The target was an RNA polymerase sigma-70 factor from Chitinophaga, or possibly one domain of it. Its site was a helical surface where a patch of aromatic and aliphatic side chains lay among acidic residues and lysines.

Target sequence: MQETPFSLEQFELLFKEHFKQLALLAYSVVKDKDVAKDIVQEFFVKFWETQHTIQLRGAFDSYAARAVKNRSLNYLASQEVKDRHQQLFAAMTPDDPDMDHADREQFYQRLSHAIDCMPEQRRRVFLMSAADNMKYADIARELNISVNTVKFHIKAAYVFLRNESFVPLWACITWALQSFF

The binder was a 92-residue miniprotein that met this site with its first two helices. Helix 1 faced mainly polar and acidic residues, while helix 2 lay across the hydrophobic patch.

Starting binder: SSPAMKSIERAAKRFASRAQGLLSKIKSLSGEDDEDSKQLRRALKIILLYLLNEKIKELKEFAAKASGSDKAKIEKYISYFEGIKAETKALR

Computed backbone of the complex, before any changes:
Amino acid sequence: MQETPFSLEQFELLFKEHFKQLALLAYSVVKDKDVAKDIVQEFFVKFWETQHTIQLRGAFDSYAARAVKNRSLNYLASQEVKDRHQQLFAAMTPDDPDMDHADREQFYQRLSHAIDCMPEQRRRVFLMSAADNMKYADIARELNISVNTVKFHIKAAYVFLRNESFVPLWACITWALQSFF
Amino acid sequence: SSPAMKSIERAAKRFASRAQGLLSKIKSLSGEDDEDSKQLRRALKIILLYLLNEKIKELKEFAAKASGSDKAKIEKYISYFEGIKAETKALR
């Protein structure tokens, strides 16, 4: 590598020459053509923005392939978290024709934040029950804790969500009815 | 609407959001005179124009094979992206 930073002409050549090959690499990881293209586009924007602070000692191809692969793996990791929260959101939010799209998005963001603020063990137990639909006994076995400890964490999670006013009233009522019976 | 058409629309909407984001970033840099901002703006234009050309080409291929309301919907997306392309080219 002779020149840092790359000129606009060199950048345009690199982008046009490598975009499709890098998109195929990203696709092999994420299995979604449009997401793969987004990942590669984000890589090139970031590469241009930071190239003044980077000295490429090896071939651009090797650097770009590693960076795109890493971005693809990070996407899968974040998507798994998002999917679990979305499953919970769907389970906890009734089909309310009066709630518009912006209100639903705001509720999702508030709920996701509240879950992320829970102590780690409480969050694990809560998500295993509410998002993964695991029975309390199975949660207890997997985490090597008592069923009563599982019940305690579940109760604490719902009390926390109710006190933060991030959970719709119907979810709190459903929980209270289950606890009564 | 067919599963194929739903997939085309989802992809077009996703790309529209991405293209608008890049265009907004280019616009935010248009008033700045320093050389780094000018070069970044030009690099973003290269990326955006390439991606727009590729998406428009893809949609034209879909439109050629479509008919009726599906073709009309695809052509509306093409017109929308041609508009972003023209706007991007007009920026300094």

All structures and binding effects described here were computed, and none was tested by experiment. Each mutant was made from the best design so far, called the template, and compared with it.

The first mutant, A11L, enlarged Ala11 on binder helix 1, which only grazed the target's Asp34. Relative to the template, A11L made the predicted interaction much weaker. No reliable bound arrangement emerged. Leucine may have been too bulky and nonpolar for a spot beside a carboxylate.

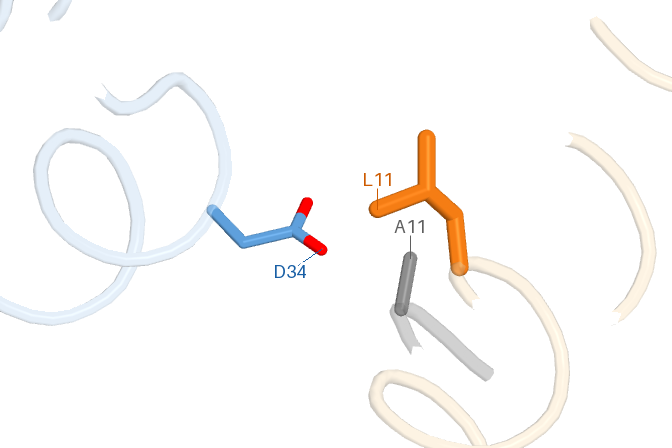
A11L near the target's Asp34, with the old side chain in gray, the new one in orange and the target in blue. Dashes in these pictures mark polar contacts in a single prediction; only those that persist from model to model count as bonds in the text.

I47R put a charge on helix 2, where the binder's Ile47 had nestled among the target's Phe11, Phe15, Phe44 and Val45. With this edit, the target was expected to find the binder a far looser partner. The complex could not be modeled with confidence, probably because burying arginine in a hydrophobic cluster costs it its water and offers little in return.

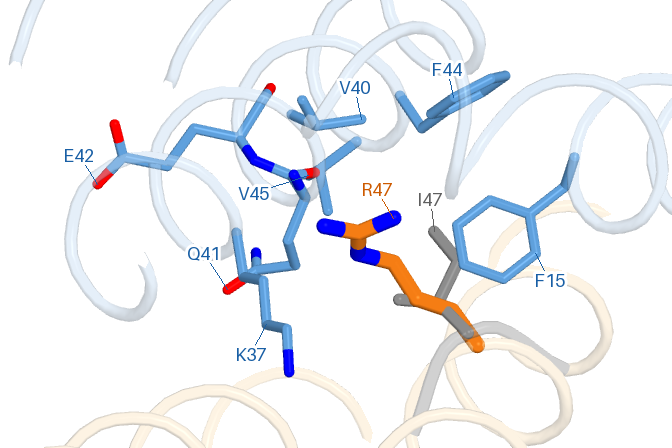
I47R laid onto the template's pose, with target residues including Phe15, Phe44 and Val45.

I46F changed the neighboring binder residue, Ile46, which rested against the target's Glu12. In this binder, the edit did not appreciably alter predicted binding, and it was not kept. Phenylalanine reached the target's Glu12, Phe15 and Lys16, while the binder's Gln39 lost its packing against target Leu8. The gain and the loss may have canceled.

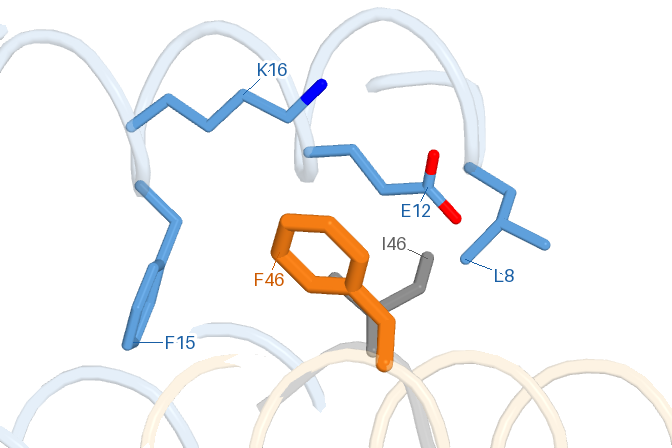
I46F with the target's Leu8, Glu12, Phe15 and Lys16.

K25T/Y50R altered both binder helices. Lys25 on helix 1 had formed a salt bridge with the target's Glu49, and Tyr50 on helix 2 had covered the target's Phe15, Lys16 and Phe19. Under these edits, computed affinity fell sharply, and no dependable pose remained. Losing the ion pair, the aromatic packing or both could have been responsible.

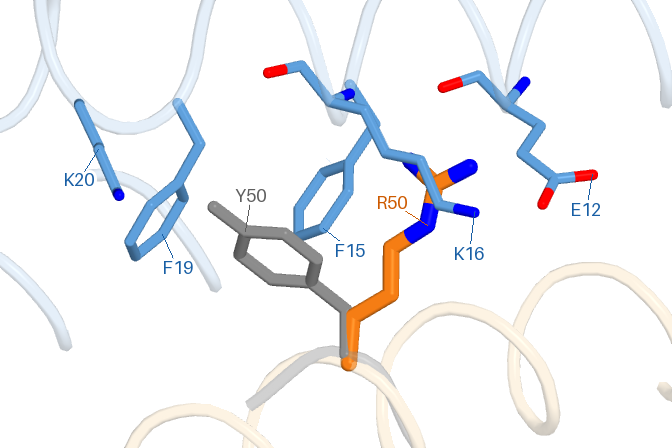
Y50R laid onto the template's pose, with target residues including Phe15, Lys16 and Phe19.

L22H replaced Leu22 on binder helix 1, which leaned on the target's Gln41. Versus the template, this mutant was predicted to be much the weaker binder. Its placement on the target was uncertain. Perhaps a rigid, polar imidazole could not fill the space as leucine had, although the old contact alone hardly explained so large an effect.

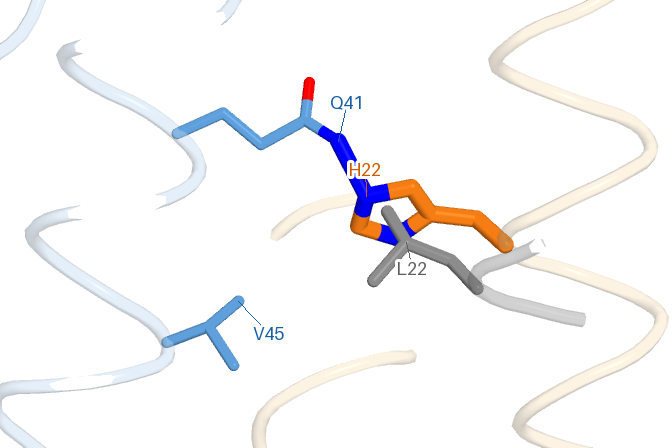
L22H with the target's Gln41 and Val45.

A11G/L40T made two binder residues smaller: Ala11, at the fringe of the target's Asp34, and Leu40 on helix 2, which lay against the target's Trp48 and Glu49. Relative to the template, the pair made the modeled interaction much stronger, and both edits were carried forward. Thr40 packed against target Trp48 and hydrogen-bonded to it, while Gly11 still only grazed target Asp34. Elsewhere, the binder's Ile46 took over from its Gln39 against target Leu8, and its Leu22 left target Gln41. The new hydrogen bond was a plausible source of the gain, but extra room at position 11 may also have helped, and neither edit was tried alone.

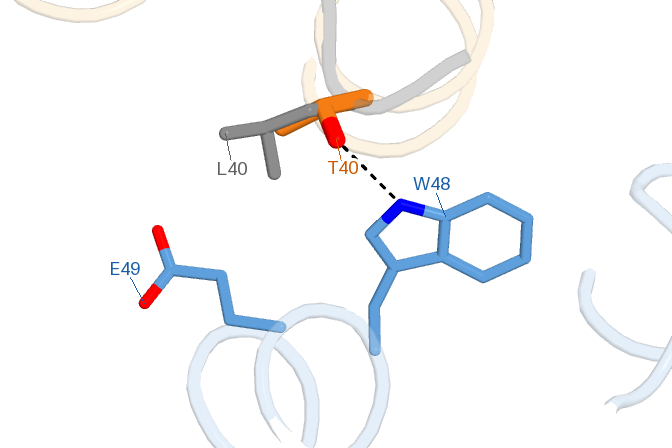
L40T with the target's Trp48 and Glu49.

I47Y/L51W brought large rings to binder helix 2. Ile47 had occupied the target's hydrophobic cluster, and Leu51 had touched the target's Phe19 and Gln41. With both edits engineered in, the target was predicted to find the binder a much looser partner. No trustworthy pose was found, suggesting that one or both rings overfilled a space suited to aliphatic side chains.

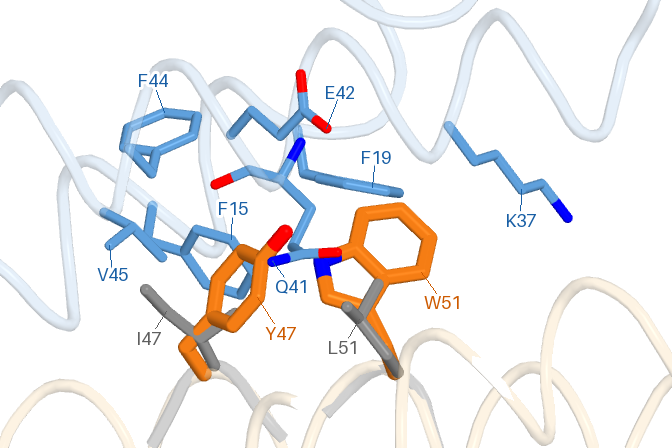
I47Y/L51W laid onto the template's pose, with target residues including Phe15, Phe19, Gln41 and Phe44.

G11H/Q39M changed the binder's Gly11, barely within reach of target Asp34, and its helix 2 residue Gln39, which now lay against target Trp48. In this binder, the edits reduced predicted binding. His11 packed against target Asp34 and hydrogen-bonded to it, Met39 turned to target Leu8, and the binder's Arg14 lost contact with target Val35. Bulk at position 11 may have displaced helix 1, in keeping with A11L, though the methionine could have contributed.

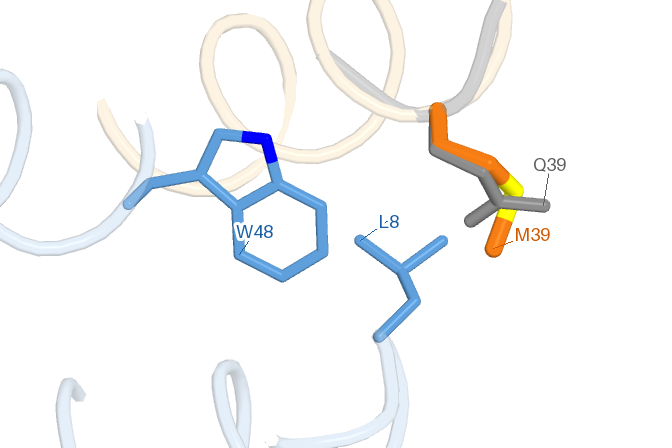
Q39M with the target's Leu8 and Trp48.

R42L/I46R moved a positive charge one turn along binder helix 2. Arg42 had touched the target's Leu8, and Ile46 the target's Leu8 and Glu12. Under these edits, modeled affinity moved downward. Both positions kept their partners and Arg46 added a salt bridge to target Glu12, but the binder's Gln39 came off target Trp48. The ion pair may not have repaid the cost of placing a charge beside the hydrophobic patch.

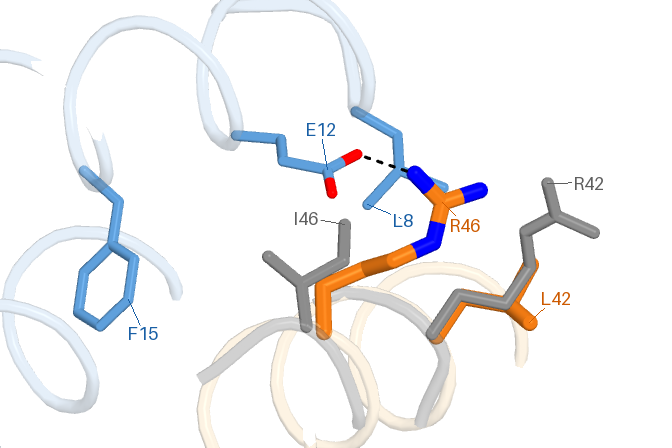
R42L/I46R with the target's Leu8, Glu12 and Phe15.

R42A trimmed the binder's Arg42, the neighbor of target Leu8, on its own. Versus the template, this mutant was predicted to be about as good a binder, and it was not adopted. Alanine still reached target Leu8, so the charge seemed dispensable. That pointed toward I46R as the liability in the previous mutant, without clearing R42L.

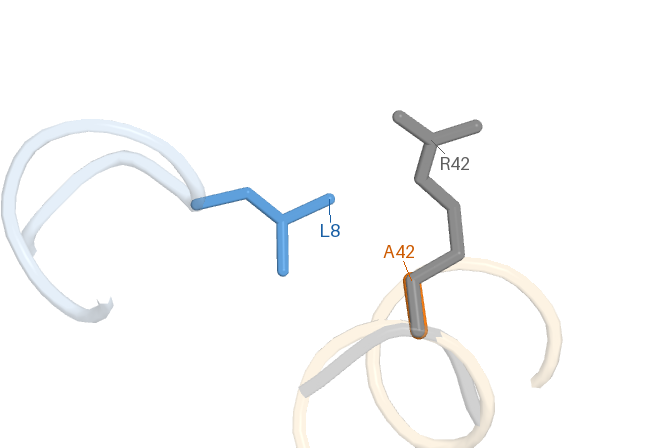
R42A with the target's Leu8.

R14F replaced Arg14 on binder helix 1, which lay along the target's Asp34 and Val35 and formed a salt bridge with its Asp38. Relative to the template, R14F made the computed interaction stronger, and this mutant became the template. The ring packed against all of those target residues. The binder's Leu22 regained target Gln41, although its Arg18 lost packing with target Glu42 and its Glu54 lost a salt bridge to target Lys20. A flat ring over the valine and the aspartates' carbon atoms was apparently worth more than the ion pair it replaced.

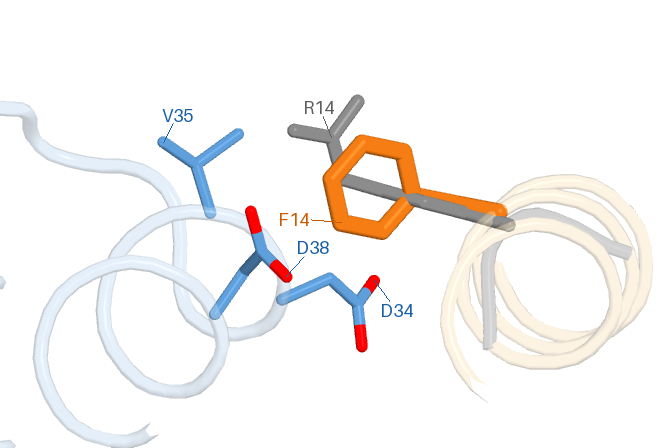
R14F with the target's Asp34, Val35 and Asp38.

K25F made a similar exchange farther along helix 1, where the binder's Lys25 paired with the target's Glu49. Here the target was expected to find the binder a far looser partner. Phe25 made only glancing contact with that glutamate. Unlike Phe14, it seemed to give up a salt bridge without finding a surface to cover.

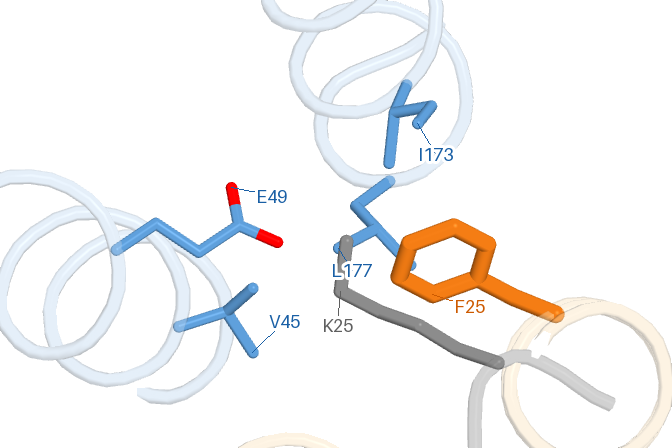
K25F with the target's Val45, Glu49, Ile173 and Leu177.

L44Y/I46R edited binder helix 2, where Leu44 had touched target Val45 and Ile46 had touched target Leu8 and Glu12. In this binder, the pair reduced modeled binding. The old contacts survived, Tyr44 added packing and a hydrogen bond to target Glu49, and Arg46 again paired with target Glu12. Polar groups must shed water to make such bonds, which may have erased their benefit. Both mutants containing I46R fared worse, but that edit was never isolated.

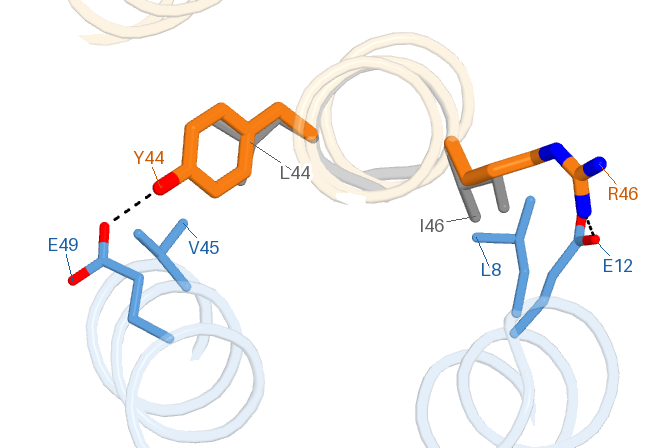
L44Y/I46R with the target's Leu8, Glu12, Val45 and Glu49.

F14Y/I46M changed the binder's Phe14, which covered target Asp34, Val35 and Asp38, and its Ile46, which sat against target Leu8 and Glu12. Under these edits, predicted affinity hardly moved, and the template stayed. Tyr14 kept the ring's contacts and hydrogen-bonded to target Asp38, while Met46 met target Phe11, Glu12 and Phe15. Both positions seemed to tolerate similar chemistry, unless opposing effects had canceled.

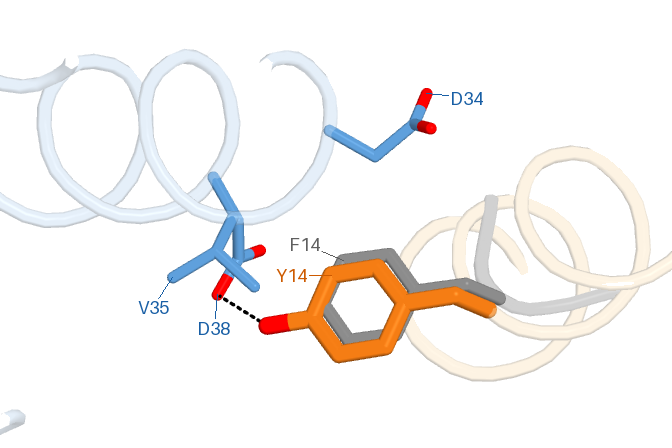
F14Y with the target's Asp34, Val35 and Asp38.

A19R lengthened Ala19 on binder helix 1, which had no consistent contact with the target. Versus the template, this mutant was computed to be a roughly equal binder, and it was not kept. Arg19 formed a salt bridge with target Asp38 and a hydrogen bond with target Gln41, which the binder's Ile47 now also touched. Desolvating and ordering a flexible arginine probably cost about as much as these contacts returned.

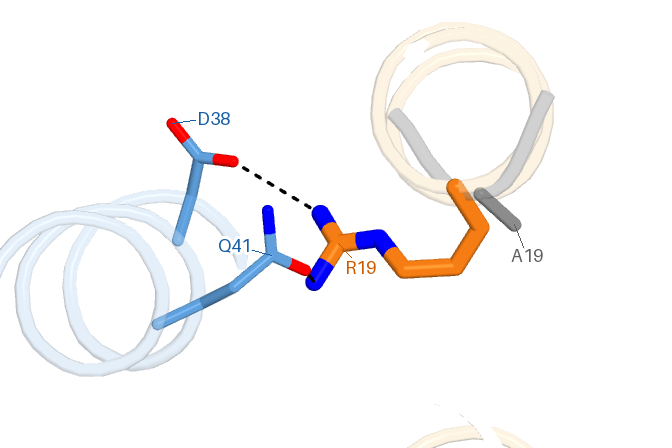
A19R with the target's Asp38 and Gln41.

Q39V/T40V changed adjacent residues on binder helix 2. Gln39 had only brushed the target's Leu8 and Trp48, whereas Thr40 had packed against that tryptophan and hydrogen-bonded to it. Relative to the template, the pair made the predicted interaction far weaker, leaving no reliable pose. Valine has nearly the shape of threonine but no hydroxyl, so the missing hydrogen bond was a likely cause. A second beta-branched residue at position 39 could also have destabilized the helix.

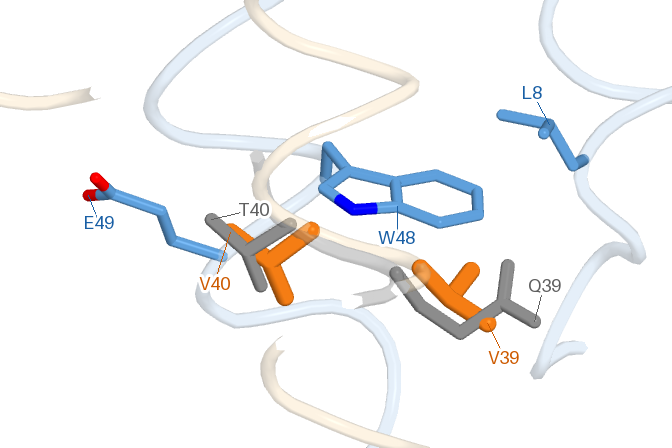
Q39V/T40V with the target's Leu8, Trp48 and Glu49.

R18K/E32G replaced Arg18 on binder helix 1, which formed salt bridges with the target's Asp38 and Glu42, and Glu32, a binder loop residue with no lasting target contact. With these edits, the target was expected to find the binder an essentially unchanged partner, and neither was retained. Lys18 held only target Asp38, Gly32 stayed out of the interface, and the binder's Glu54 recovered its salt bridge to target Lys20. Keeping a positive charge at position 18 may have been enough.

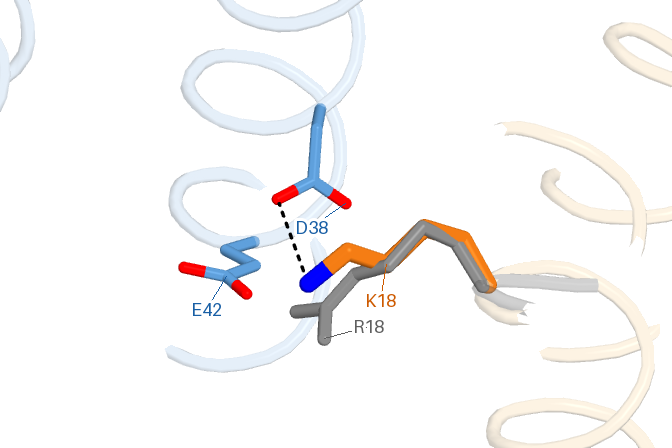
R18K with the target's Asp38 and Glu42.

R18W put an indole in place of the same binder arginine, the partner of target Asp38 and Glu42. In this binder, the edit greatly reduced predicted binding. Trp18 lay against target Gln41 and hydrogen-bonded to target Glu42. The binder's Leu22, Tyr50 and Lys55 lost their respective contacts with target Gln41, Phe19 and Asp34, although its Arg10 gained target Asp34 and its Leu51 gained target Phe15. The bulky, neutral ring probably both forfeited charge pairing and shifted the binder on the site.

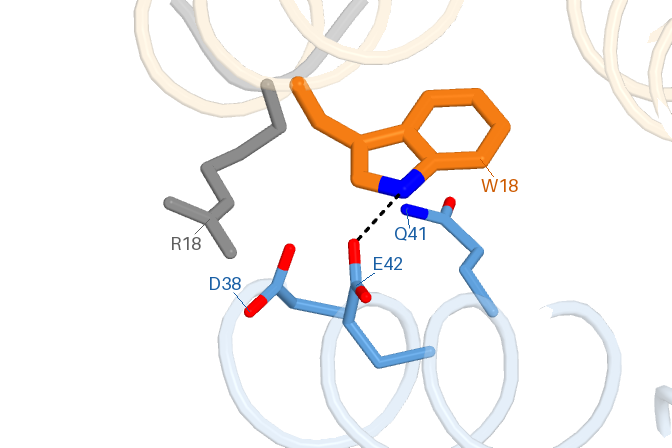
R18W with the target's Asp38, Gln41 and Glu42.

The best design overall was A11G/R14F/L40T. Its interface was modeled with confidence, and it was predicted to bind far better than the starting binder.

Final binder: SSPAMKSIERGAKFFASRAQGLLSKIKSLSGEDDEDSKQTRRALKIILLYLLNEKIKELKEFAAKASGSDKAKIEKYISYFEGIKAETKALR

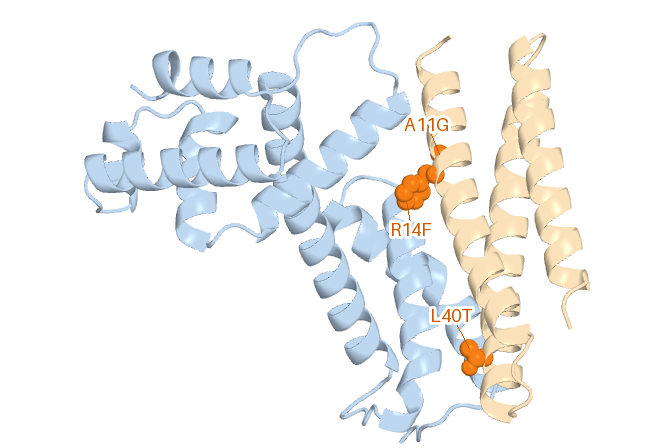
The whole final complex, with the target in pale blue, the binder in pale orange and the side chains that differ from the start as orange spheres.

The predictions favored a binder whose helix 2 fitted the target's hydrophobic patch closely, with Ile47 at the center and Ala43, Leu44, Tyr50 and Leu51 around it. Mutants that put arginine at binder position 47 or 50, or large rings at 47 and 51, fared badly. Position 40 appeared to want a small hydroxyl-bearing side chain for the target's Trp48, though that evidence came from paired edits. At the edge, binder position 42 tolerated alanine, and position 46 did better with nonpolar residues than with arginine.

On binder helix 1, the predictions favored a very small residue at 11, an aromatic ring at 14, leucine at 22, and positive charges at 18 and 25 facing the target's Asp38, Glu42 and Glu49. They argued against bulk at 11 and against trading either of those charges for a ring. They also gave no reason to add polar contacts for their own sake, since mutants with new salt bridges or hydrogen bonds at binder positions 19, 44 and 46 were predicted to bind no better.